Student: Which surface of the target, a DUF4440 domain-containing protein from Burkholderiaceae, does this nanobody cover?

The target sequence is: MNAGEAPRHAALERHGERVRRLAAGDLAGLADLLDDDLVYVHSTGLVQGKAEVIGFFTQTLHVLDLRTRIAHFTVGSDMACVGLFQRMHAQLQTDPPRELCTYSYVSETWCLCGGDWRLRHFQSTALSKEAAQL

The starting nanobody is: QVQLVESGGGLVQAGGSLRLSCAASGFTDVILEMAWYRQAPGKEREWVAAITDAGGFTRYADSVKGRFTISRDNAKNTVYLQMNSLKPEDTAVYYCNVLAIGSNNKLKEYWGQGTQVTVSA

Computed backbone of the complex, before any changes:
Amino acid sequence: MNAGEAPRHAALERHGERVRRLAAGDLAGLADLLDDDLVYVHSTGLVQGKAEVIGFFTQTLHVLDLRTRIAHFTVGSDMACVGLFQRMHAQLQTDPPRELCTYSYVSETWCLCGGDWRLRHFQSTALSKEAAQL
Amino acid sequence: QVQLVESGGGLVQAGGSLRLSCAASGFTDVILEMAWYRQAPGKEREWVAAITDAGGFTRYADSVKGRFTISRDNAKNTVYLQMNSLKPEDTAVYYCNVLAIGSNNKLKEYWGQGTQVTVSA
């Protein structure tokens, strides 16, 4: 028992695991959080499904660090939306690798399917560093 | 067809300024980053400055910080390099570089033809 702490909603716990697994390079574990019908919209406007986004983080962009601040959380019986500011520090897999840092507002849609919360939609809109306050 | 069209090079005296431009056209892939490189006679090509597509994050080589400014016009897919307080050591061919990503997650690099910058003492 953890004094003074209540369990988080499962979708918020899954959101936390998305951040943790991606920042740790645990892409197999990240894939376990993704719905098969995922639509993932990168801050650049690139739109991908589940297989493509896992490939992107495997072969194209290695995440080094994620910082986040949740701004909104809305939950229904089988859907939950998490709105957050995100700073991503990463390396593009060029030769030599190139570092980059992006700031965005992210909207995540989590769906409860078969007893598991999985990410169904990911939308990222680019922000200035100042607007993200991270 | 993808094209990178560079302009703005030339001969200038030390202490002077030049503004390089690189217009990118024909891209169907998503552009991730635009950059300037340079190559002096007898040396390896070296990175000078870069700007990301999203958010406009800029980075500079130490040798040009405070003197050079990279900027981008996203509506025109054009990147600029404002070069101030030029030194003879800045003499080089300057190359525009665009990094894009295709449908299969493959990174593609595109290079301009280069434009000569010559800084006389």
């Amino acid at each position: 028992m953890n004094a003074g702490e209540a369990p988080r909603h499962a979708a918020l716990e899954r959101h936390g695991e998305r951040v943790r697994r991606l920042a740790a390079g645990d892409l197999a574990g990240l894939a376990d959080l993704l719905d098969d019908d995922l639509v993932y919209v990168h801050s650049t406007g690139l739109v991908q499904g589940k297989a493509e986004v896992i490939g992107f983080f495997t072969q194209t962009l290695h995440v080094l660090d994620l910082r986040t601040r949740i701004a909104h959380f809305t939950v229904g019986s089988d859907m939950a939306c998490v709105g957050l500011f995100q700073r991503m520090h990463a390396q593009l897999q060029t030769d030599p690798p190139r570092e980059l840092c992006t700031y965005s507002y992210v909207s995540e849609t989590w769906c409860l399917c078969g007893g598991d919360w999985r990410l169904r939609h990911f939308q990222s809109t680019a922000l200035s560093k100042e607007a993200a306050q991270l | 067809q993808v094209q990178l069209v560079e302009s703005g090079g030339g001969l200038v005296q030390a202490g002077g300024s030049l503004r390089l431009s690189c217009a990118a056209s024909g891209f169907t892939d998503v552009i991730l980053e635009m950059a300037w490189y340079r190559q002096a006679p007898g040396k390896e090509r070296e990175w000078v400055a870069a700007i990301t597509d999203a958010g406009g994050f800029t980075r500079y080589a130490d040798s040009v910080k405070g003197r050079f400014t990279i900027s981008r016009d996203n509506a025109k897919n054009t990147v600029y390099l404002q070069m101030n307080s030029l030194k003879p050591e800045d003499t080089a061919v300057y190359y525009c570089n665009v990094l894009a990503i295709g449908s299969n997650n493959k990174l593609k690099e595109y290079w301009g033809q280069g434009t000569q910058v010559t800084v006389s003492a």

Tutor: It covers several strands, nearby loops and part of a helix, including the target's hydrophobic Leu46, Phe56 and Leu92 and its charged Arg98. Numbering runs sequentially along each chain, with no antibody scheme. All structures and outcomes here are computed predictions, with no binding measurements behind them.

Student: Binder Ile101, in CDR3, rests against target Leu46, Phe56 and Thr60. What does p.Ile101Pro do?

Tutor: It is predicted to weaken binding greatly, and the mutant has no reliable placement. Proline probably distorts the loop while removing hydrophobic packing. The start remains the incumbent, the best design so far, on which each mutant is built.

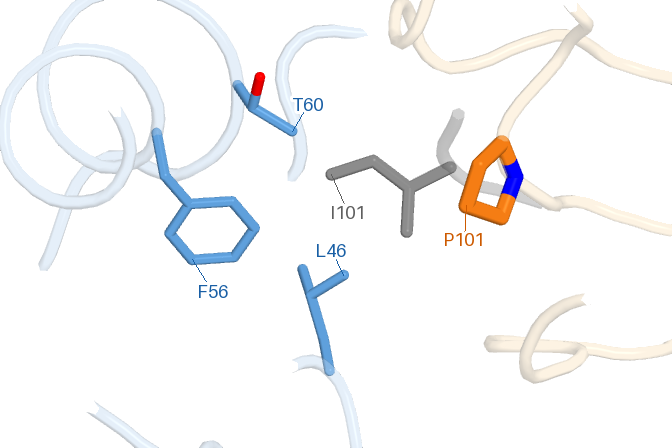
The change p.Ile101Pro, with the old side chain gray, the new one orange, and target Leu46, Phe56 and Thr60 blue. The close-ups each come from a single predicted structure, whose polar contacts are dashed; the discussion ignores those that don't recur across predictions.

Student: And p.Val30Pro, in CDR1, where valine touches target Thr44 and Leu46?

Tutor: Predicted binding is essentially unchanged, so valine stays. Proline keeps both contacts, while binder Thr52 gains target Leu100 and binder Leu99 loses target Leu92.

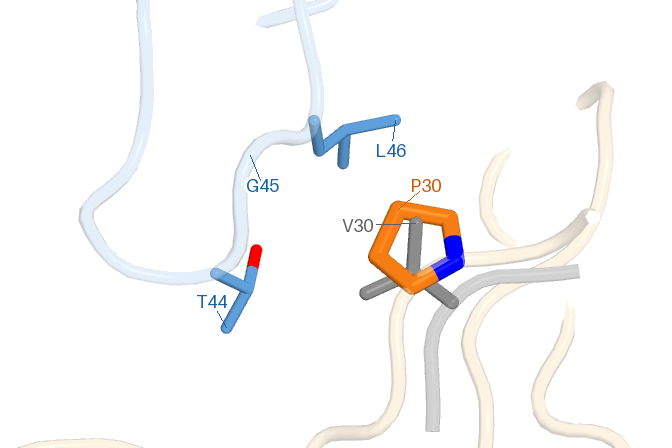
The change p.Val30Pro beside target Thr44 and Leu46.

Student: What about p.Thr52Asn, p.Asn97Asp and p.Asn105Tyr together? Binder Thr52 grazes target Leu100, and binder Asn97 hydrogen-bonds to target Arg98. Binder Asn105 lies against the target's Phe56 and hydrogen-bonds with its Gln48, Thr60 and Glu52 backbone.

Tutor: The trio is predicted to weaken binding severely, and no convincing complex emerges. Tyrosine may be too bulky for the asparagine's network, but the changes cannot be judged separately.

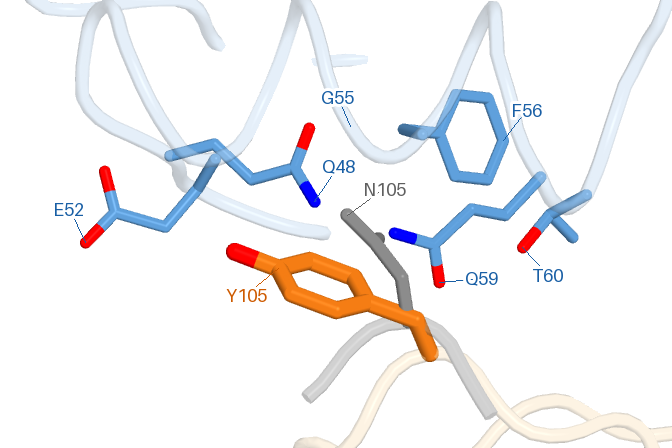
The change p.Asn105Tyr among target Gln48, Glu52, Phe56 and Thr60.

Student: Suppose that same well-connected asparagine alone changes, through p.Asn105Glu?

Tutor: That is also predicted to weaken binding greatly, leaving the placement uncertain. Glutamate's side chain cannot donate hydrogen bonds as the amide does, and target Glu52 may repel it.

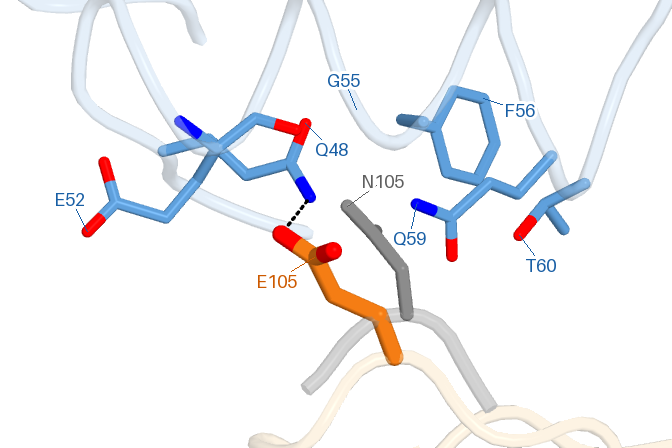
The change p.Asn105Glu near target Gln48, Glu52 and Thr60.

Student: Binder Glu33 and Glu109 form salt bridges with target Arg98, and binder Asp53 brushes target Thr44. How do p.Glu33Arg, p.Asp53Ala and p.Glu109Arg fare together?

Tutor: Binding is predicted to weaken sharply, with no dependable arrangement of the chains. Two positive charges replacing the acids around an arginine suggest repulsion, though no single change is isolated.

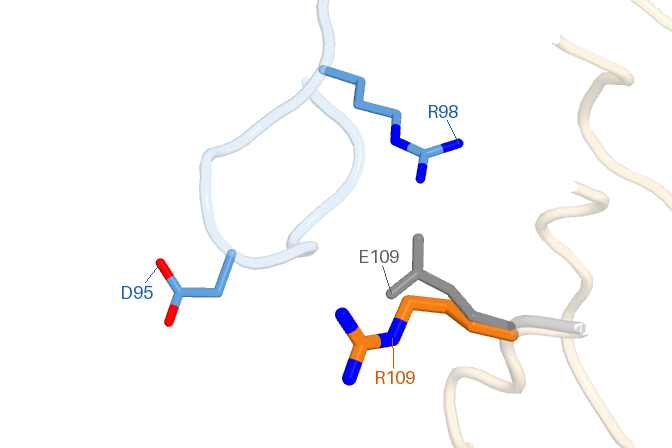
The change p.Glu109Arg with target Asp95 and Arg98.

Student: What if just one of those bridging acids changes, with p.Glu109Ser?

Tutor: Predicted binding stays about level, and the incumbent stands. Serine makes no lasting contact, while binder Ala54 picks up target Ser43. This bridge seems dispensable, perhaps because binder Glu33 can still pair with the arginine.

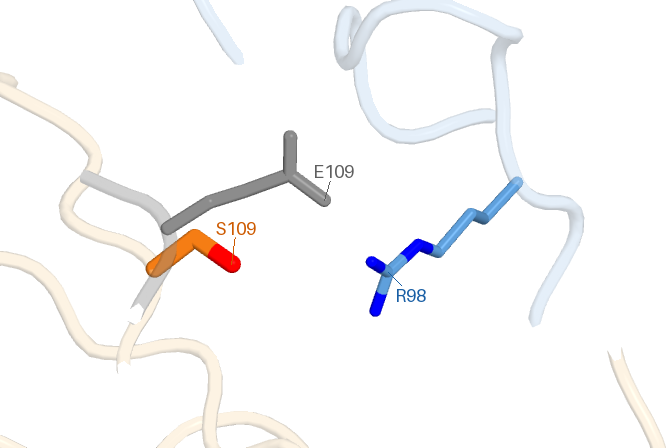
The change p.Glu109Ser with target Arg98.

Student: Back at the isoleucine touching target Leu46, Phe56 and Thr60, what about p.Ile101Val?

Tutor: This is predicted to strengthen binding, and the mutant becomes the incumbent. Valine touches only target Phe56, so the contacts don't explain the gain. A smaller branched side chain may fit more easily, without proline's backbone constraint.

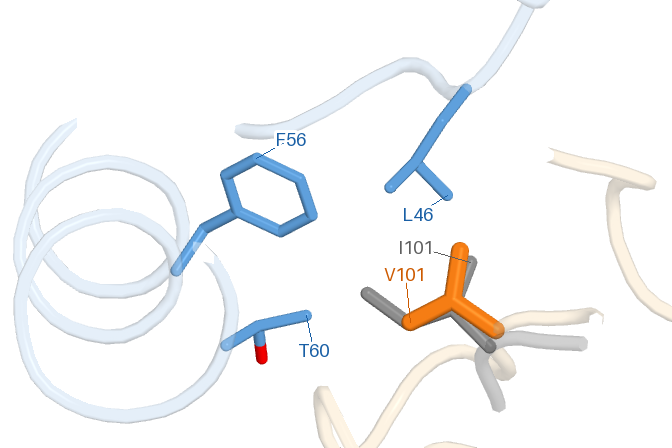
The change p.Ile101Val against target Leu46, Phe56 and Thr60.

Student: Binder Asn105 keeps its network and now also touches target Gln59. What does p.Asn105Glu do here?

Tutor: Again it is predicted to weaken binding greatly, and the complex is poorly defined. The same result in both backgrounds suggests that this site prefers a short, neutral amide.

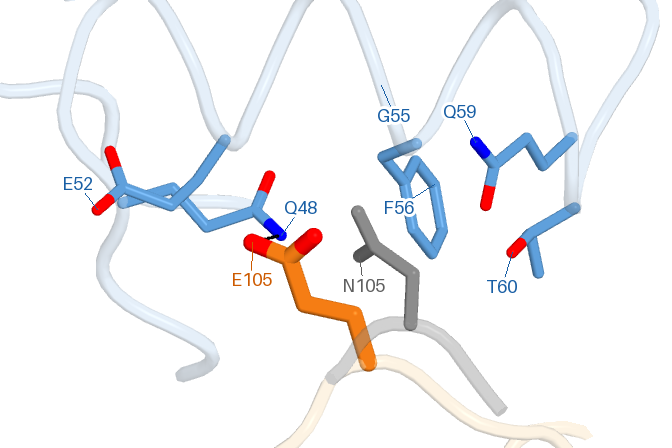
The change p.Asn105Glu among target Gln48, Glu52, Gln59 and Thr60.

Student: In CDR2, binder Phe57 lies on target Leu100 and Cys101. How about p.Phe57Trp?

Tutor: Tryptophan is predicted to strengthen binding and joins Val101 in the incumbent. Its partners are the same, but the larger ring probably covers this stretch of strand more fully.

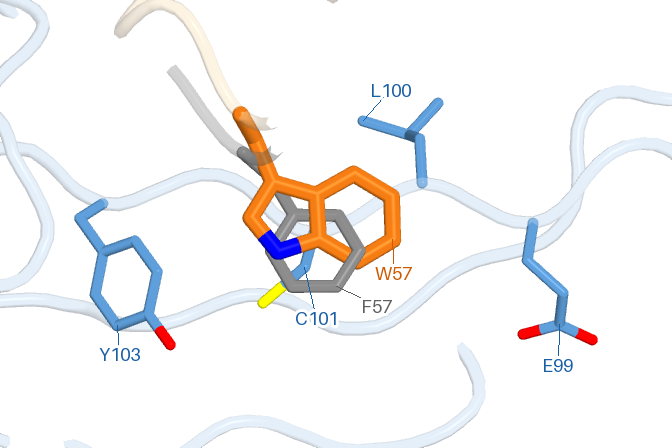
The change p.Phe57Trp over target Leu100 and Cys101.

Student: Binder Val30 still meets target Thr44 and Leu46. What does p.Val30Pro do now?

Tutor: This time it is predicted to weaken binding. Proline retains only target Leu46, and binder Ala54 also loses target Thr44. Tolerance for a rigid residue apparently depends on the rest of the design.

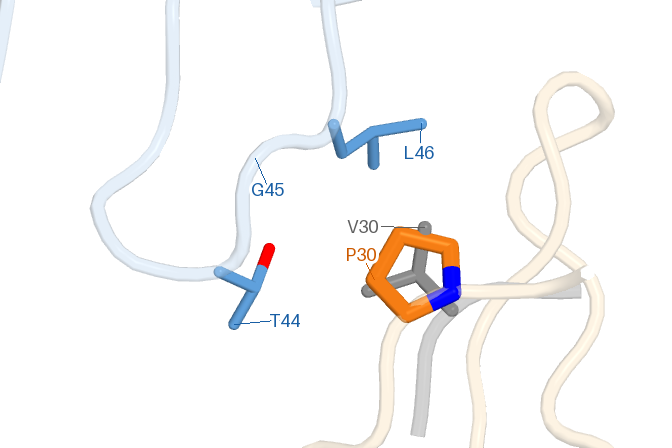
The change p.Val30Pro near target Thr44, Gly45 and Leu46.

Student: Consider p.Val30Ile, p.Trp57Phe and p.Glu109Asp. On the target, the valine touches Thr44 and Leu46, the tryptophan covers Leu100 and Cys101, and the glutamate pairs with Arg98.

Tutor: Together they are predicted to weaken binding greatly. Isoleucine holds only target Leu46, phenylalanine meets target Cys101 and Tyr103, and aspartate keeps the salt bridge. Giving up tryptophan probably contributes, but each change's share is unknown.

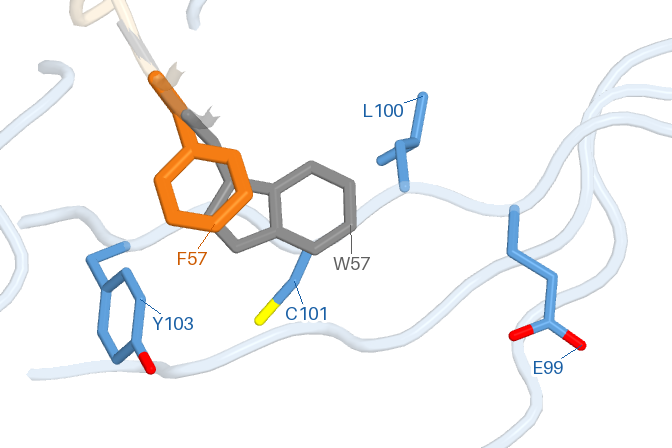
The change p.Trp57Phe beside target Leu100, Cys101 and Tyr103.

Student: Binder Arg59 hydrogen-bonds to the backbone of target Glu99. What follows from p.Arg59Leu?

Tutor: Binding is predicted to weaken. Leucine finds no stable partner, presumably because it lacks arginine's reach and hydrogen-bond donors.

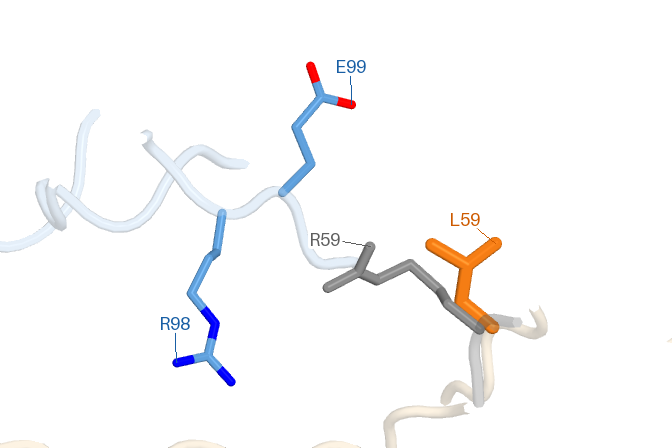
The change p.Arg59Leu near target Arg98 and Glu99.

Student: And p.Gly55Tyr, where the binder's glycine skims target Ala126, Leu127 and Ser128?

Tutor: The change is predicted to weaken binding. Tyrosine settles against target Leu127 and Ser128, but binder Ala54 loses target Ser43 and Thr44. The added bulk, or the loss of glycine's flexibility, may shift CDR2.

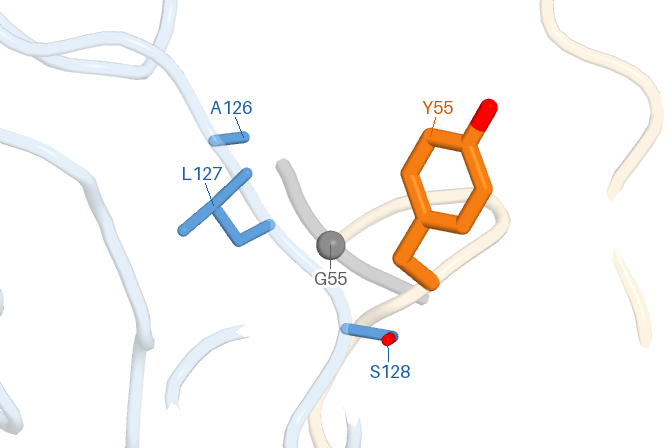
The change p.Gly55Tyr beside target Ala126, Leu127 and Ser128.

Student: What of p.Leu99Gln, p.Gly102Lys and p.Glu109Asp, all in CDR3? The leucine sits against target Leu92 and Thr94, the glycine has no regular partner, and the glutamate bridges to target Arg98.

Tutor: This mutant is predicted to weaken binding. Glutamine keeps leucine's partners, neither lysine nor aspartate holds a contact, and binder Asn97 loses its hydrogen bond to target Arg98. A looser grip on that arginine, or a polar group against target Leu92, could be responsible.

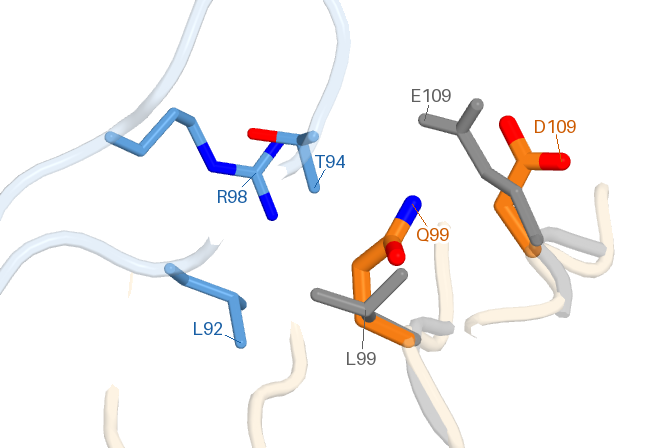
The changes p.Leu99Gln and p.Glu109Asp with target Leu92, Thr94 and Arg98.

Student: What of p.Thr52Asn, p.Gly56Ser and p.Ser103Pro? The threonine grazes target Leu100, the glycine has no regular partner, and the serine skims target Gln48 and Glu52.

Tutor: The combination is predicted to strengthen binding, and all three enter the incumbent. Binder Asn52 hydrogen-bonds to the backbone of target Cys101, binder Ser56 meets target Ser128, and the proline makes no persistent contact. Binder Trp57 adds target Glu99 and Tyr103, and binder Leu32 regains target Leu92, although the binder loses its Ala54 contacts and Arg59 hydrogen bond. CDR2 may sit more snugly along the strand, but no change earns the credit alone.

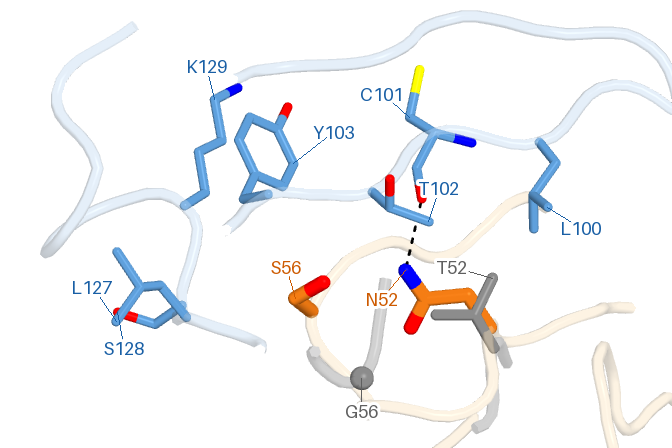
The changes p.Thr52Asn and p.Gly56Ser with target Leu100, Cys101 and Ser128.

Student: Now take p.Asp53Ser, p.Ser56Gly and p.Val101Pro. The aspartate rests on target Thr44, the serine on target Ser128, and the valine on target Phe56 and Thr60.

Tutor: They are predicted to weaken binding drastically, with no trustworthy placement. Proline is the leading suspect, given its earlier effect alone at that position, though the CDR2 changes may contribute.

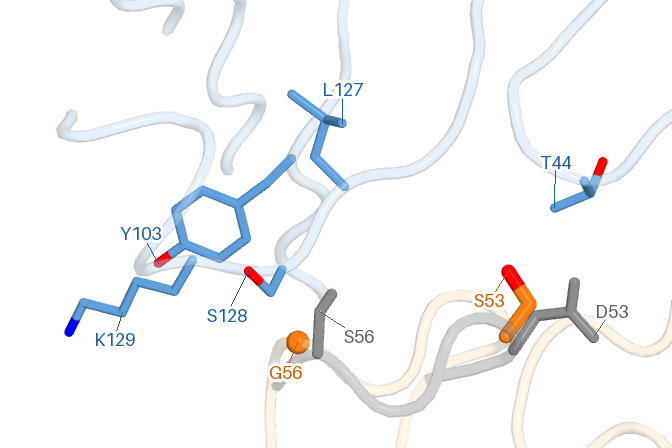
The changes p.Ser56Gly and p.Asp53Ser with target Thr44 and Ser128.

Student: And p.Ser56Val alone, at the serine touching target Ser128?

Tutor: Binding is predicted to weaken greatly. Valine reaches target Leu127 and Ser128, but binder Asn52 loses its hydrogen bond, binder Trp57 loses target Glu99, and binder Leu32 loses target Leu92. A branched side chain may displace a loop that accommodates glycine or serine.

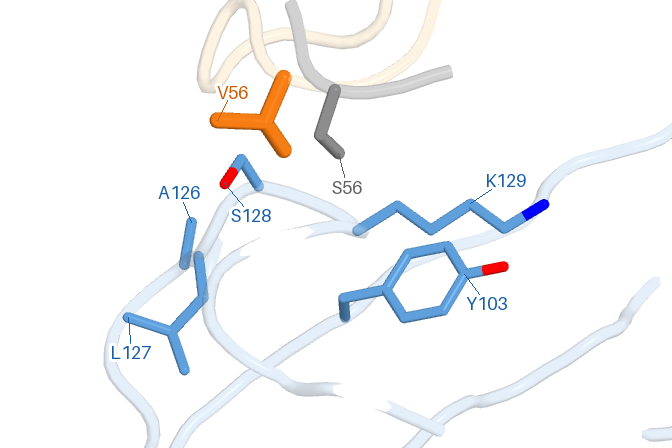
The change p.Ser56Val beside target Tyr103, Leu127 and Ser128.

Student: Which design comes out best overall?

Tutor: The incumbent carrying p.Thr52Asn, p.Gly56Ser, p.Phe57Trp, p.Ile101Val and p.Ser103Pro. Together these are predicted to strengthen binding greatly over the start, with a confidently modelled interface.

Its sequence is: QVQLVESGGGLVQAGGSLRLSCAASGFTDVILEMAWYRQAPGKEREWVAAINDAGSWTRYADSVKGRFTISRDNAKNTVYLQMNSLKPEDTAVYYCNVLAVGPNNKLKEYWGQGTQVTVSA

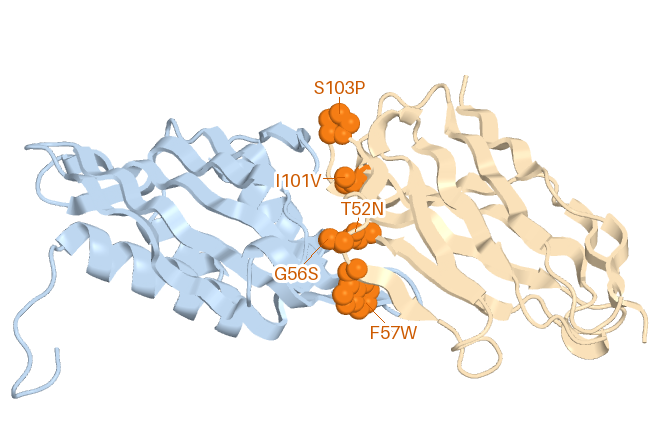
The whole final complex, with the target pale blue, the binder pale orange and side chains that differ from the start as orange spheres.

Student: So what does this target want from a binder?

Tutor: At the target's helix, the predictions favor a compact hydrophobic residue, binder Val101, against target Phe56, with binder Asn105 supplying a neutral hydrogen-bonding amide. Along the target strand from Glu99 to Tyr103, they favor the binder's broad Trp57 ring and long, polar Arg59. Binder Asn52, bonded to that strand's backbone, and the small Ser56 are supported as a set with Pro103.

Target Arg98 is met by acidic and polar binder residues: Glu33, Tyr37, Asn97 and the apparently replaceable Glu109. Binder Val30, Leu32 and Leu99 provide hydrophobic cover for target Leu46 and Leu92.

In the binder, the predictions argue against proline at 101 or, in the improved background, at 30, glutamate at 105, leucine at 59, bulkier residues at 55 and 56, and probably positive charges facing target Arg98. They favor new contacts only when these outweigh what is lost elsewhere in the interface.